# Design review of a nanobody against restriction endonuclease subunit S

The target was a bacterial restriction endonuclease subunit S: MKFKEYLLKDIATITMGQSPKSQFYNEDGKGIEFLQGVRTFGEDFPYFDTYTTKYNRLAHKNSILFSVRAPVGRVNWATKNIAIGRGVASISVKDMVYDRYVYYFFKKMGSFYDKKGECKIFCVNF

The starting nanobody, numbered sequentially along its chain: QVQLVESGGGLVQAGGSLRLSCAASGFTVSDNTMWWYRQAPGKEREWVAAIGYDGGNTWYADSVKGRFTISRDNAKNTVYLQMNSLKPEDTAVYYCNVDVDYNPYDSEDYWGQGTQVTVSA

This is the structural model for those sequences.
Amino acid sequence: MKFKEYLLKDIATITMGQSPKSQFYNEDGKGIEFLQGVRTFGEDFPYFDTYTTKYNRLAHKNSILFSVRAPVGRVNWATKNIAIGRGVASISVKDMVYDRYVYYFFKKMGSFYDKKGECKIFCVNF
Amino acid sequence: QVQLVESGGGLVQAGGSLRLSCAASGFTVSDNTMWWYRQAPGKEREWVAAIGYDGGNTWYADSVKGRFTISRDNAKNTVYLQMNSLKPEDTAVYYCNVDVDYNPYDSEDYWGQGTQVTVSA
């Protein structure tokens, strides 16, 4: 309810993912963990099987990972600094007292919009 | 429209220094990781250095580490490569590069025209 009254940009910083250059990918644990999309999202926390030694975009620890590609609207918690590809956005809540409340709001809304298959939360509301 | 224009190349003796510039337009340099590559005659283009968007993490290829420094001037929307202690093997065309995503389904890989660096013995 209260969240609906505010633009997301007023309460959070949004970073759109941008895949690292493919020459720096590896599966050997070199560099930092890399999320290409939702494939390795868990219920609340991702697992990692891909890494990169350089990156174009970073999700900071304790930000909200938001899927912007099929399926749209899934969320996970960034458990560390993570390189993010173009299927993932990072939402960093400006006041971290509210970061968990914002996470569960998106988790509820993401599930709602996933049933409809639309990118409304990210593309329209904020 | 995204454009990258490199300048500052030239002929220099071994041990010398050059500073390359990459003037950018159509996007904000500070919002993107910026990359330098080079290509010597008859060789594949190789990565040289990069400066990250989020506070300016810098990365260097082993062959240039300690001799080259990447930096940026956000007010001029420009990236620099300071090249010190130049060697004949640094002879190449140097390219500035950026990946710009306009939406989650498209990314564009942009390159400048390049600037020639020639290091004589």
């Amino acid at each position: 309810m209260k969240f609906k009254e505010y633009l997301l940009k007023d309460i959070a910083t949004i970073t759109m993912g941008q895949s690292p250059k493919s020459q720096f990918y590896n599966e050997d644990g070199k560099g930092i963990e890399f999320l290409q999309g939702v494939r390795t999202f868990g219920e609340d926390f991702p697992y990692f099987d891909t890494y990169t030694t350089k990156y174009n975009r970073l999700a900071h620890k304790n930000s909200i990972l938001f899927s912007v590609r099929a399926p749209v609207g899934r969320v996970n918690w960034a458990t560390k600094n993570i390189a993010i590809g173009r299927g993932v956005a990072s939402i960093s809540v400006k006041d971290m007292v509210y970061d968990r409340y914002v996470y569960y709001f998106f988790k509820k809304m993401g599930s709602f919009y996933d049933k409809k298959g639309e990118c409304k939360i990210f593309c329209v509301n904020f | 429209q995204v454009q990258l224009v490199e300048s500052g190349g030239g002929l220099v003796q071994a041990g010398g220094s050059l500073r390359l510039s990459c003037a950018a337009s159509g996007f904000t340099v500070s919002d993107n990781t910026m990359w330098w590559y080079r290509q010597a005659p008859g060789k594949e283009r190789e990565w040289v250095a990069a400066i990250g968007y989020d506070g300016g993490n810098t990365w260097y290829a082993d062959s240039v580490k300690g001799r080259f420094t990447i930096s940026r001037d956000n007010a001029k929307n420009t990236v620099y490569l300071q090249m010190n202690s130049l060697k004949p093997e640094d002879t190449a065309v140097y390219y500035c590069n950026v990946d710009v995503d306009y939406n989650p389904y498209d990314s564009e890989d942009y390159w400048g025209q390049g600037t020639q660096v020639t290091v004589s013995a």

Nothing here was measured; every structure and outcome is a prediction.

1. The first mutant made Y53->E in CDR2 and D99->S, D101->N and P104->S in CDR3 of the starting binder. On the target, the tyrosine had lain against N56, R57 and L58, both aspartates had touched Q18, and the proline had met V68 and R69. Binder D99 had also formed a salt bridge with target K21. The predicted verdict was greatly reduced binding. No reliable pose emerged, and no single change could be blamed. The start remained the template, the best design so far.

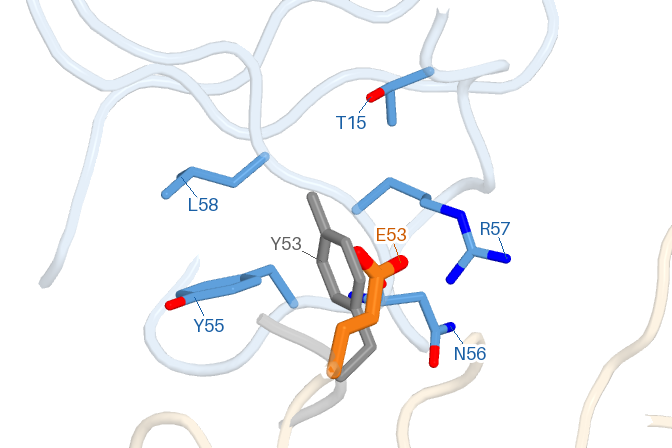
Y53->E is overlaid on the earlier pose beside target N56, R57 and L58, with the old side chain gray, the new one orange and target residues blue. In every panel, a dashed line is a polar contact in that particular model; a bond that most other predictions lack is treated as absent in the text.

2. This mutant combined Y53->T with V100->I and Y105->N in CDR3. Besides packing, binder Y53 had hydrogen-bonded to the target's L58 backbone; V100 had grazed target Q18, and Y105 had rested on target R69. Versus the template, the mutant was predicted to bind far worse. Its placement was uncertain. Losing both aromatic rings plausibly cost packing surface, though their effects were not separated.

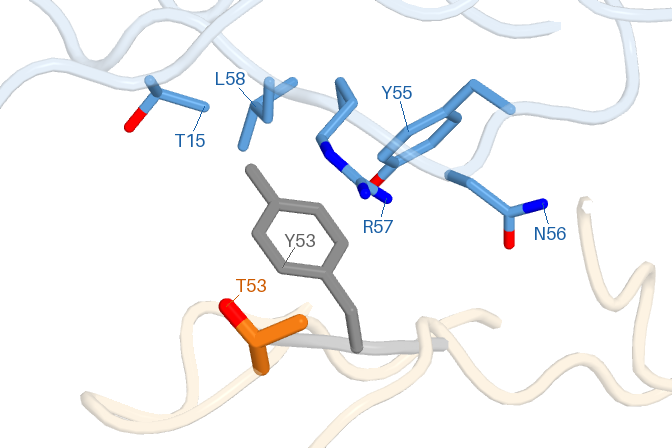
Y53->T is shown with target N56, R57 and L58.

3. D106->E lengthened an acidic CDR3 side chain that had only brushed target R69. Carrying it, the modelled complex appeared more stable, and the mutant became the template. The glutamate merely brushed target R86, so direct contacts did not explain the gain. Its longer reach may have placed the negative charge better near these arginines.

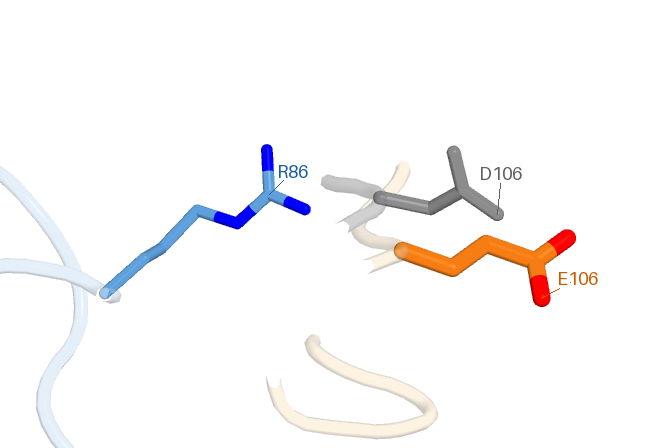
D106->E is shown with target R86.

4. Y53->P came with D99->N, D101->E and N103->S. Binder Y53 had covered target Y55 through L58, D99 had bonded to target Q18, K21 and N56, D101 had leaned on target Q18, and N103 had no lasting partner. In this model, the changes left the binder far worse at binding. No dependable pose was found. Removing the ring and neutralizing the lysine's partner were both plausible causes.

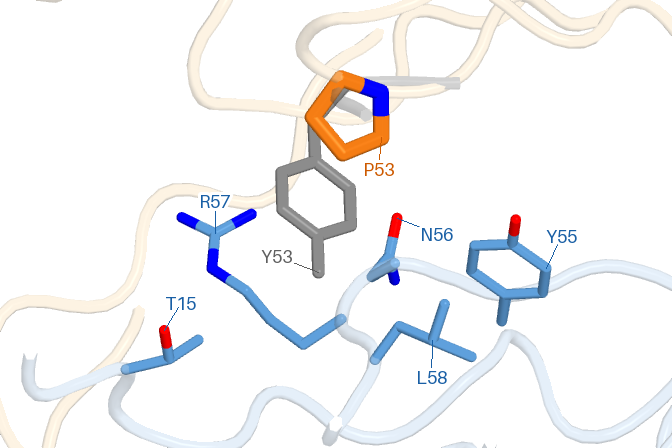
Y53->P is overlaid on the earlier pose beside target Y55 through L58.

5. This mutant joined N32->D in CDR1 to N97->V and D101->L in CDR3. The asparagines had hydrogen-bonded to target R57 and K21, respectively, and the aspartate had touched target Q18. With these changes, the predicted association deteriorated sharply. The new contacts could not be trusted, but valine and leucine side chains cannot hydrogen-bond and may have suited this polar patch poorly.

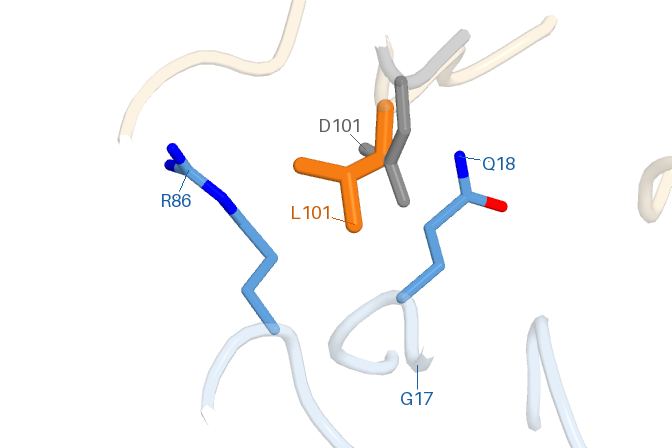
D101->L is overlaid on the earlier pose near target G17, Q18 and R86.

6. N97->L, S107->I and D109->N all altered CDR3. Target K21 had shared a hydrogen bond with binder N97 and a salt bridge with binder D109, while the serine had skimmed target R86. Taken together, the changes were predicted to disfavor binding strongly. The binder had no convincing placement, perhaps because the lysine lost polar and charged partners at once.

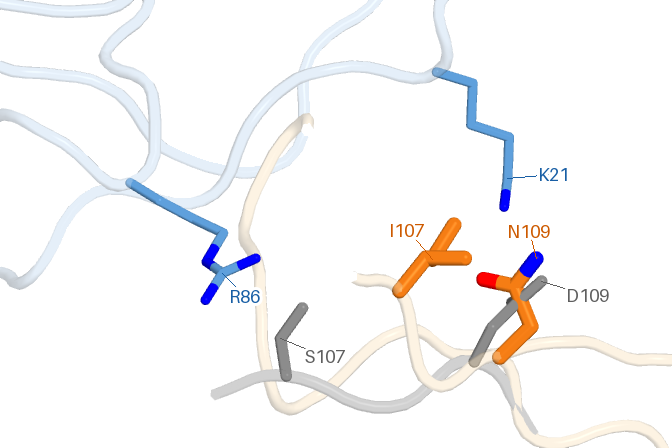
S107->I and D109->N are overlaid on the earlier pose with target K21 and R86.

7. Y105->F removed the hydroxyl from the CDR3 ring that had rested on target R69. The computed verdict was reduced binding. The phenylalanine lay against target V68 and bonded through its backbone to target R69. Elsewhere, binder D101 traded packing on target Q18 for a salt bridge with target R57, and binder P104 left target V68. The loop seemed to have settled less favorably in this template.

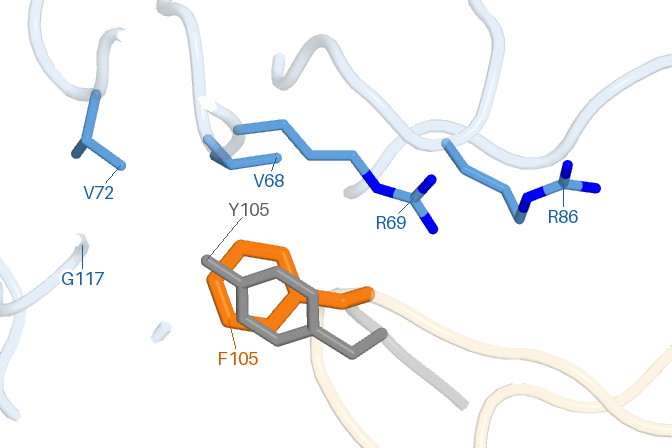
Y105->F is shown with target V68, R69 and R86.

8. D99->Y replaced the CDR3 aspartate that had paired with target K21 and hydrogen-bonded to target N56 and, through its backbone, Q18. Versus the template, this mutant was expected to bind far worse. It yielded no credible pose. A bulky, neutral ring probably could not substitute for a compact carboxylate among these polar partners.

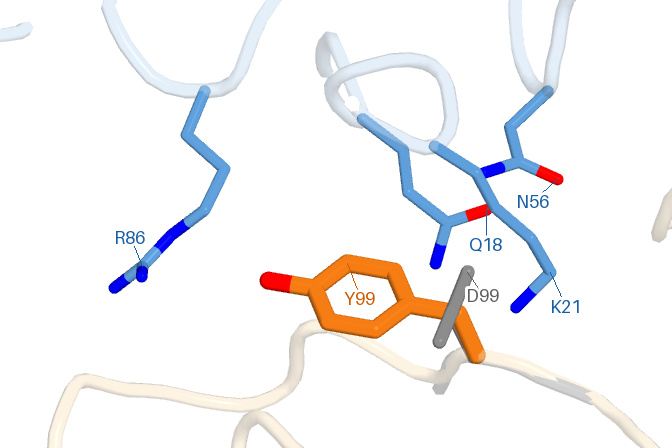
D99->Y is overlaid on the earlier pose among target Q18, K21 and N56.

9. D101->N, Y102->T and S107->Q were made together in CDR3. The aspartate had touched target Q18, the tyrosine had no persistent contact, and the serine had scarcely reached target R86. Carrying these changes, the modelled complex appeared more stable, and this mutant became the template. Binder N101 hydrogen-bonded to target Q18 and the G17 backbone. Binder Q107 lay against target Q18, S19 and R86 and bonded to the S19 backbone. Binder Y105 also gained a backbone bond to target R69, while P104 lost its packing on target V68. The amides, which both donate and accept hydrogen bonds, likely suited this target loop, although neither was tested alone.

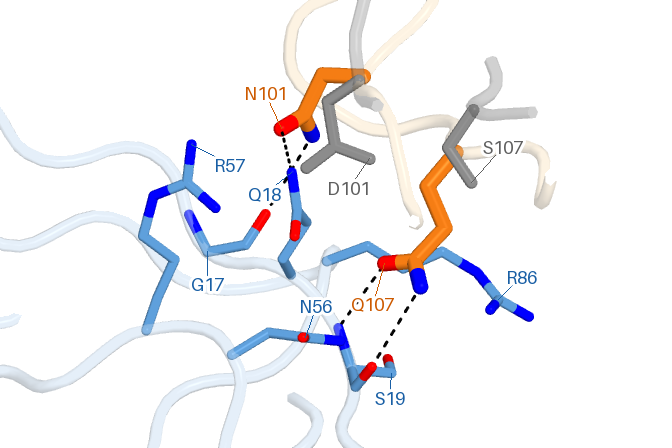
D101->N and S107->Q are shown with target G17, Q18, S19 and R86.

10. D109->G removed a CDR3 side chain that, in this template, had only grazed target K21. In this model, the change left the binder far worse at binding. No reliable pose remained, which so light a contact did not explain. Glycine may have loosened the loop, or the charge may have mattered at a distance.

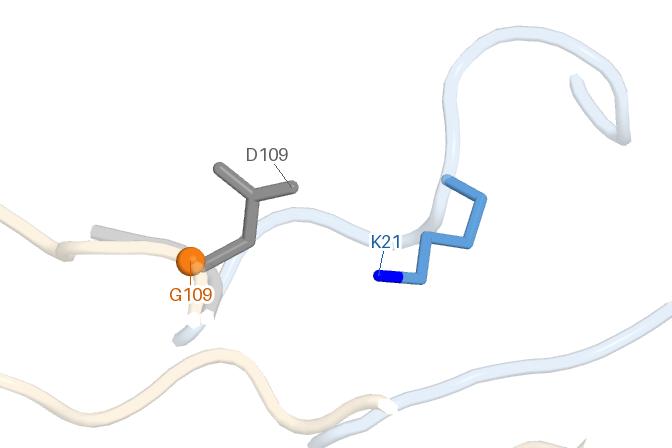
D109->G is overlaid on the earlier pose beside target K21.

11. D99->N exchanged an acid for a similarly sized amide where the binder had engaged target Q18, K21 and N56. With this change, the predicted association deteriorated severely. The binder could not be placed with confidence. Since the shape was largely preserved, the likeliest cause was loss of the salt bridge to target K21.

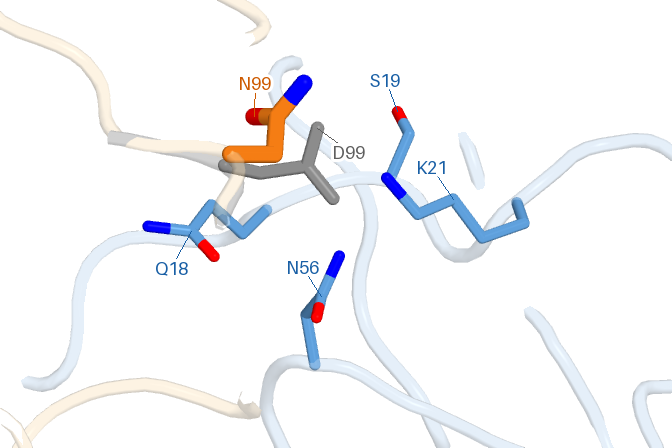
D99->N is overlaid on the earlier pose among target Q18, K21 and N56.

12. Q107->L replaced the glutamine that had contacted target Q18, S19 and R86 and bonded to the S19 backbone. Taken on its own, it was predicted to disfavor binding heavily. No trustworthy pose resulted. Serine had been tolerated here without that bond, so a branched hydrophobic group in polar surroundings was probably part of the problem.

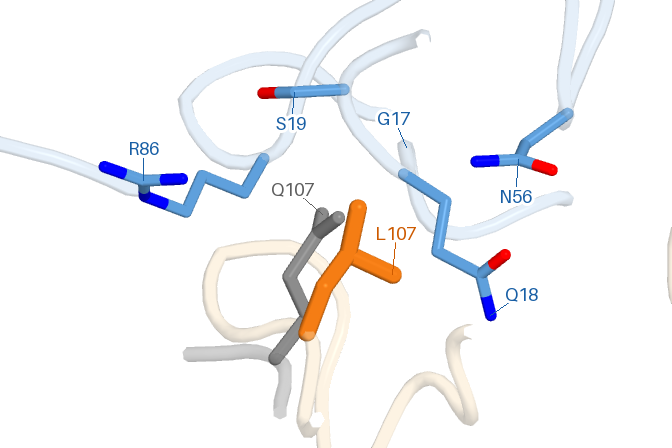
Q107->L is overlaid on the earlier pose near target Q18, S19 and R86.

13. P104->S changed a CDR3 proline that had lightly touched target M16, V68 and R86. The predicted verdict was essentially unchanged binding, and the template kept proline. The serine rested against target C123, suggesting that this position did not depend on the rigid ring.

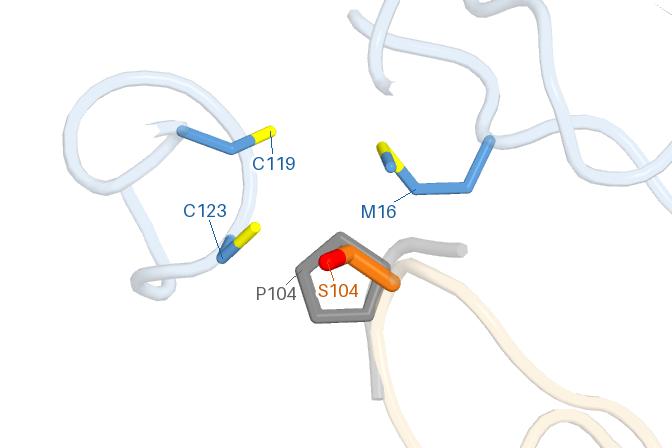
P104->S is shown with target M16, C119 and C123.

14. This mutant combined S30->R in CDR1, G52->V in CDR2, and N103->S and Y105->F in CDR3. Only the tyrosine had held steady contacts, with target V68 and R69. Versus the template, the mutant was predicted to bind better and replaced it. Binder V52 now packed against target Y55, F105 kept the tyrosine's contacts, and R30 and S103 found no regular partner. Binder Y53 gained packing on target T15 and lost it on L58. Binder D54 moved its hydrogen bond from target Y55 to H60, and binder T33 lost its bond to the target's Y55 backbone. The valine's added surface was a plausible but unproven contributor. Y105->F had been unfavorable alone in an earlier template, so it may simply have been tolerated here.

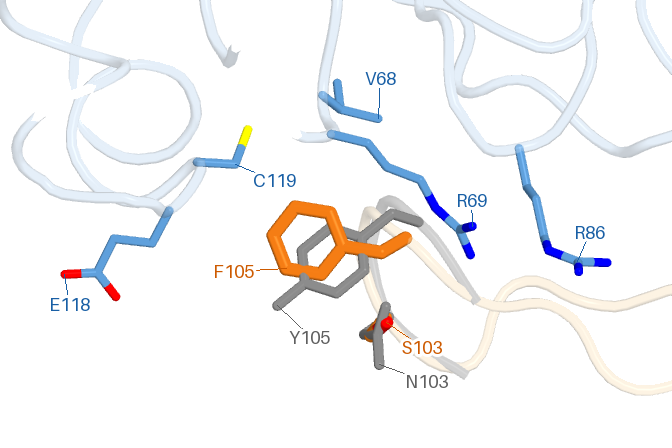
Y105->F and N103->S are shown with target V68, R69 and R86.

15. N32->G, N97->F, P104->I and F105->E came together. On the target, the first asparagine had bonded to Q18 and R57 and the second to K21; the proline had met C123, and the phenylalanine V68 and R69. Carrying these changes, the computed complex appeared far less stable than the template. Its geometry was unresolved. Lost hydrogen bonds, crowding near the lysine and lost ring packing could each have contributed.

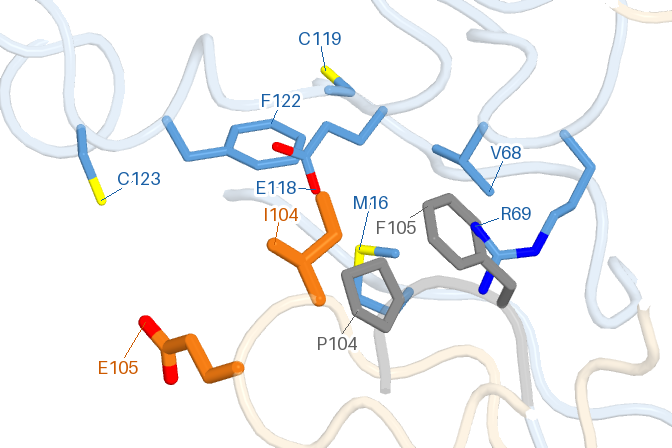
P104->I and F105->E are overlaid on the earlier pose near target V68, R69 and C123.

16. D54->G removed the CDR2 side chain that had hydrogen-bonded to target H60. In this model, the binder appeared no better or worse at binding, and the template stayed. The glycine made no lasting contact, while binder P104 gained packing against target F126. The histidine bond was probably dispensable, or its loss was offset.

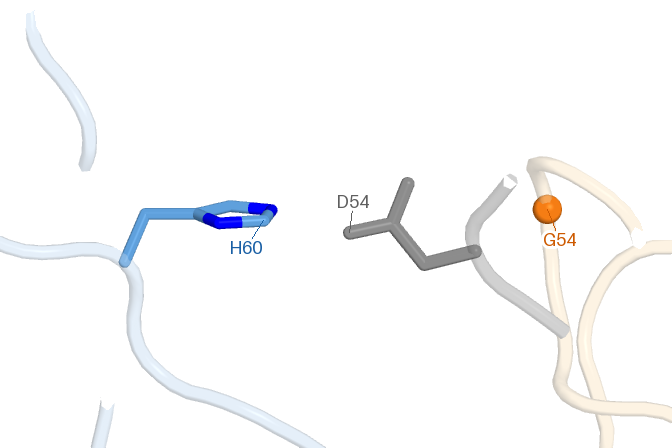
D54->G is shown with target H60.

The best design was mutant 14, predicted to bind far better than the start. It carried S30->R, G52->V, D101->N, Y102->T, N103->S, Y105->F, D106->E and S107->Q, and its interface was modelled with confidence.

Its sequence: QVQLVESGGGLVQAGGSLRLSCAASGFTVRDNTMWWYRQAPGKEREWVAAIVYDGGNTWYADSVKGRFTISRDNAKNTVYLQMNSLKPEDTAVYYCNVDVNTSPFEQEDYWGQGTQVTVSA

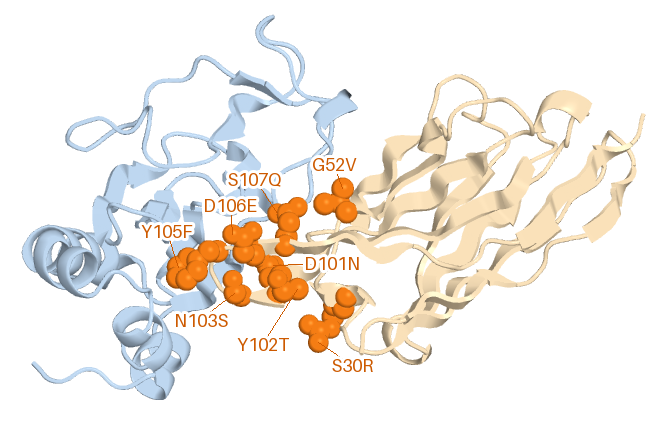
The final complex is shown with the target pale blue, the binder pale orange and side chains that differ from the start as orange spheres.

The predictions favored a polar CDR3 around target G17 to K21. The clearest preferences were aspartate at binder positions 99 and 109, near target K21, and a polar residue at 107. Binder Q107 and N101, which bonded to the target backbone, were favored as part of a group. Glutamate was preferred to aspartate at binder 106 and ultimately paired with target R69.

The favored design also packed binder V52 and Y53 along target Y55 to R57, held an aromatic ring at 105 against target V68 and R69, and bonded N32 and N97 to target R57 and K21, respectively. Support for these came from combined changes. Binder W35, W47 and W59 together covered a patch including target F24, K54 and Y55, but were never varied.

The predictions argued against neutralizing binder D99, placing glycine at 109 or leucine at 107, and, less directly, removing the rings at 53 and 105 or making 97 hydrophobic. Binder positions 54 and 104 appeared to offer room for change.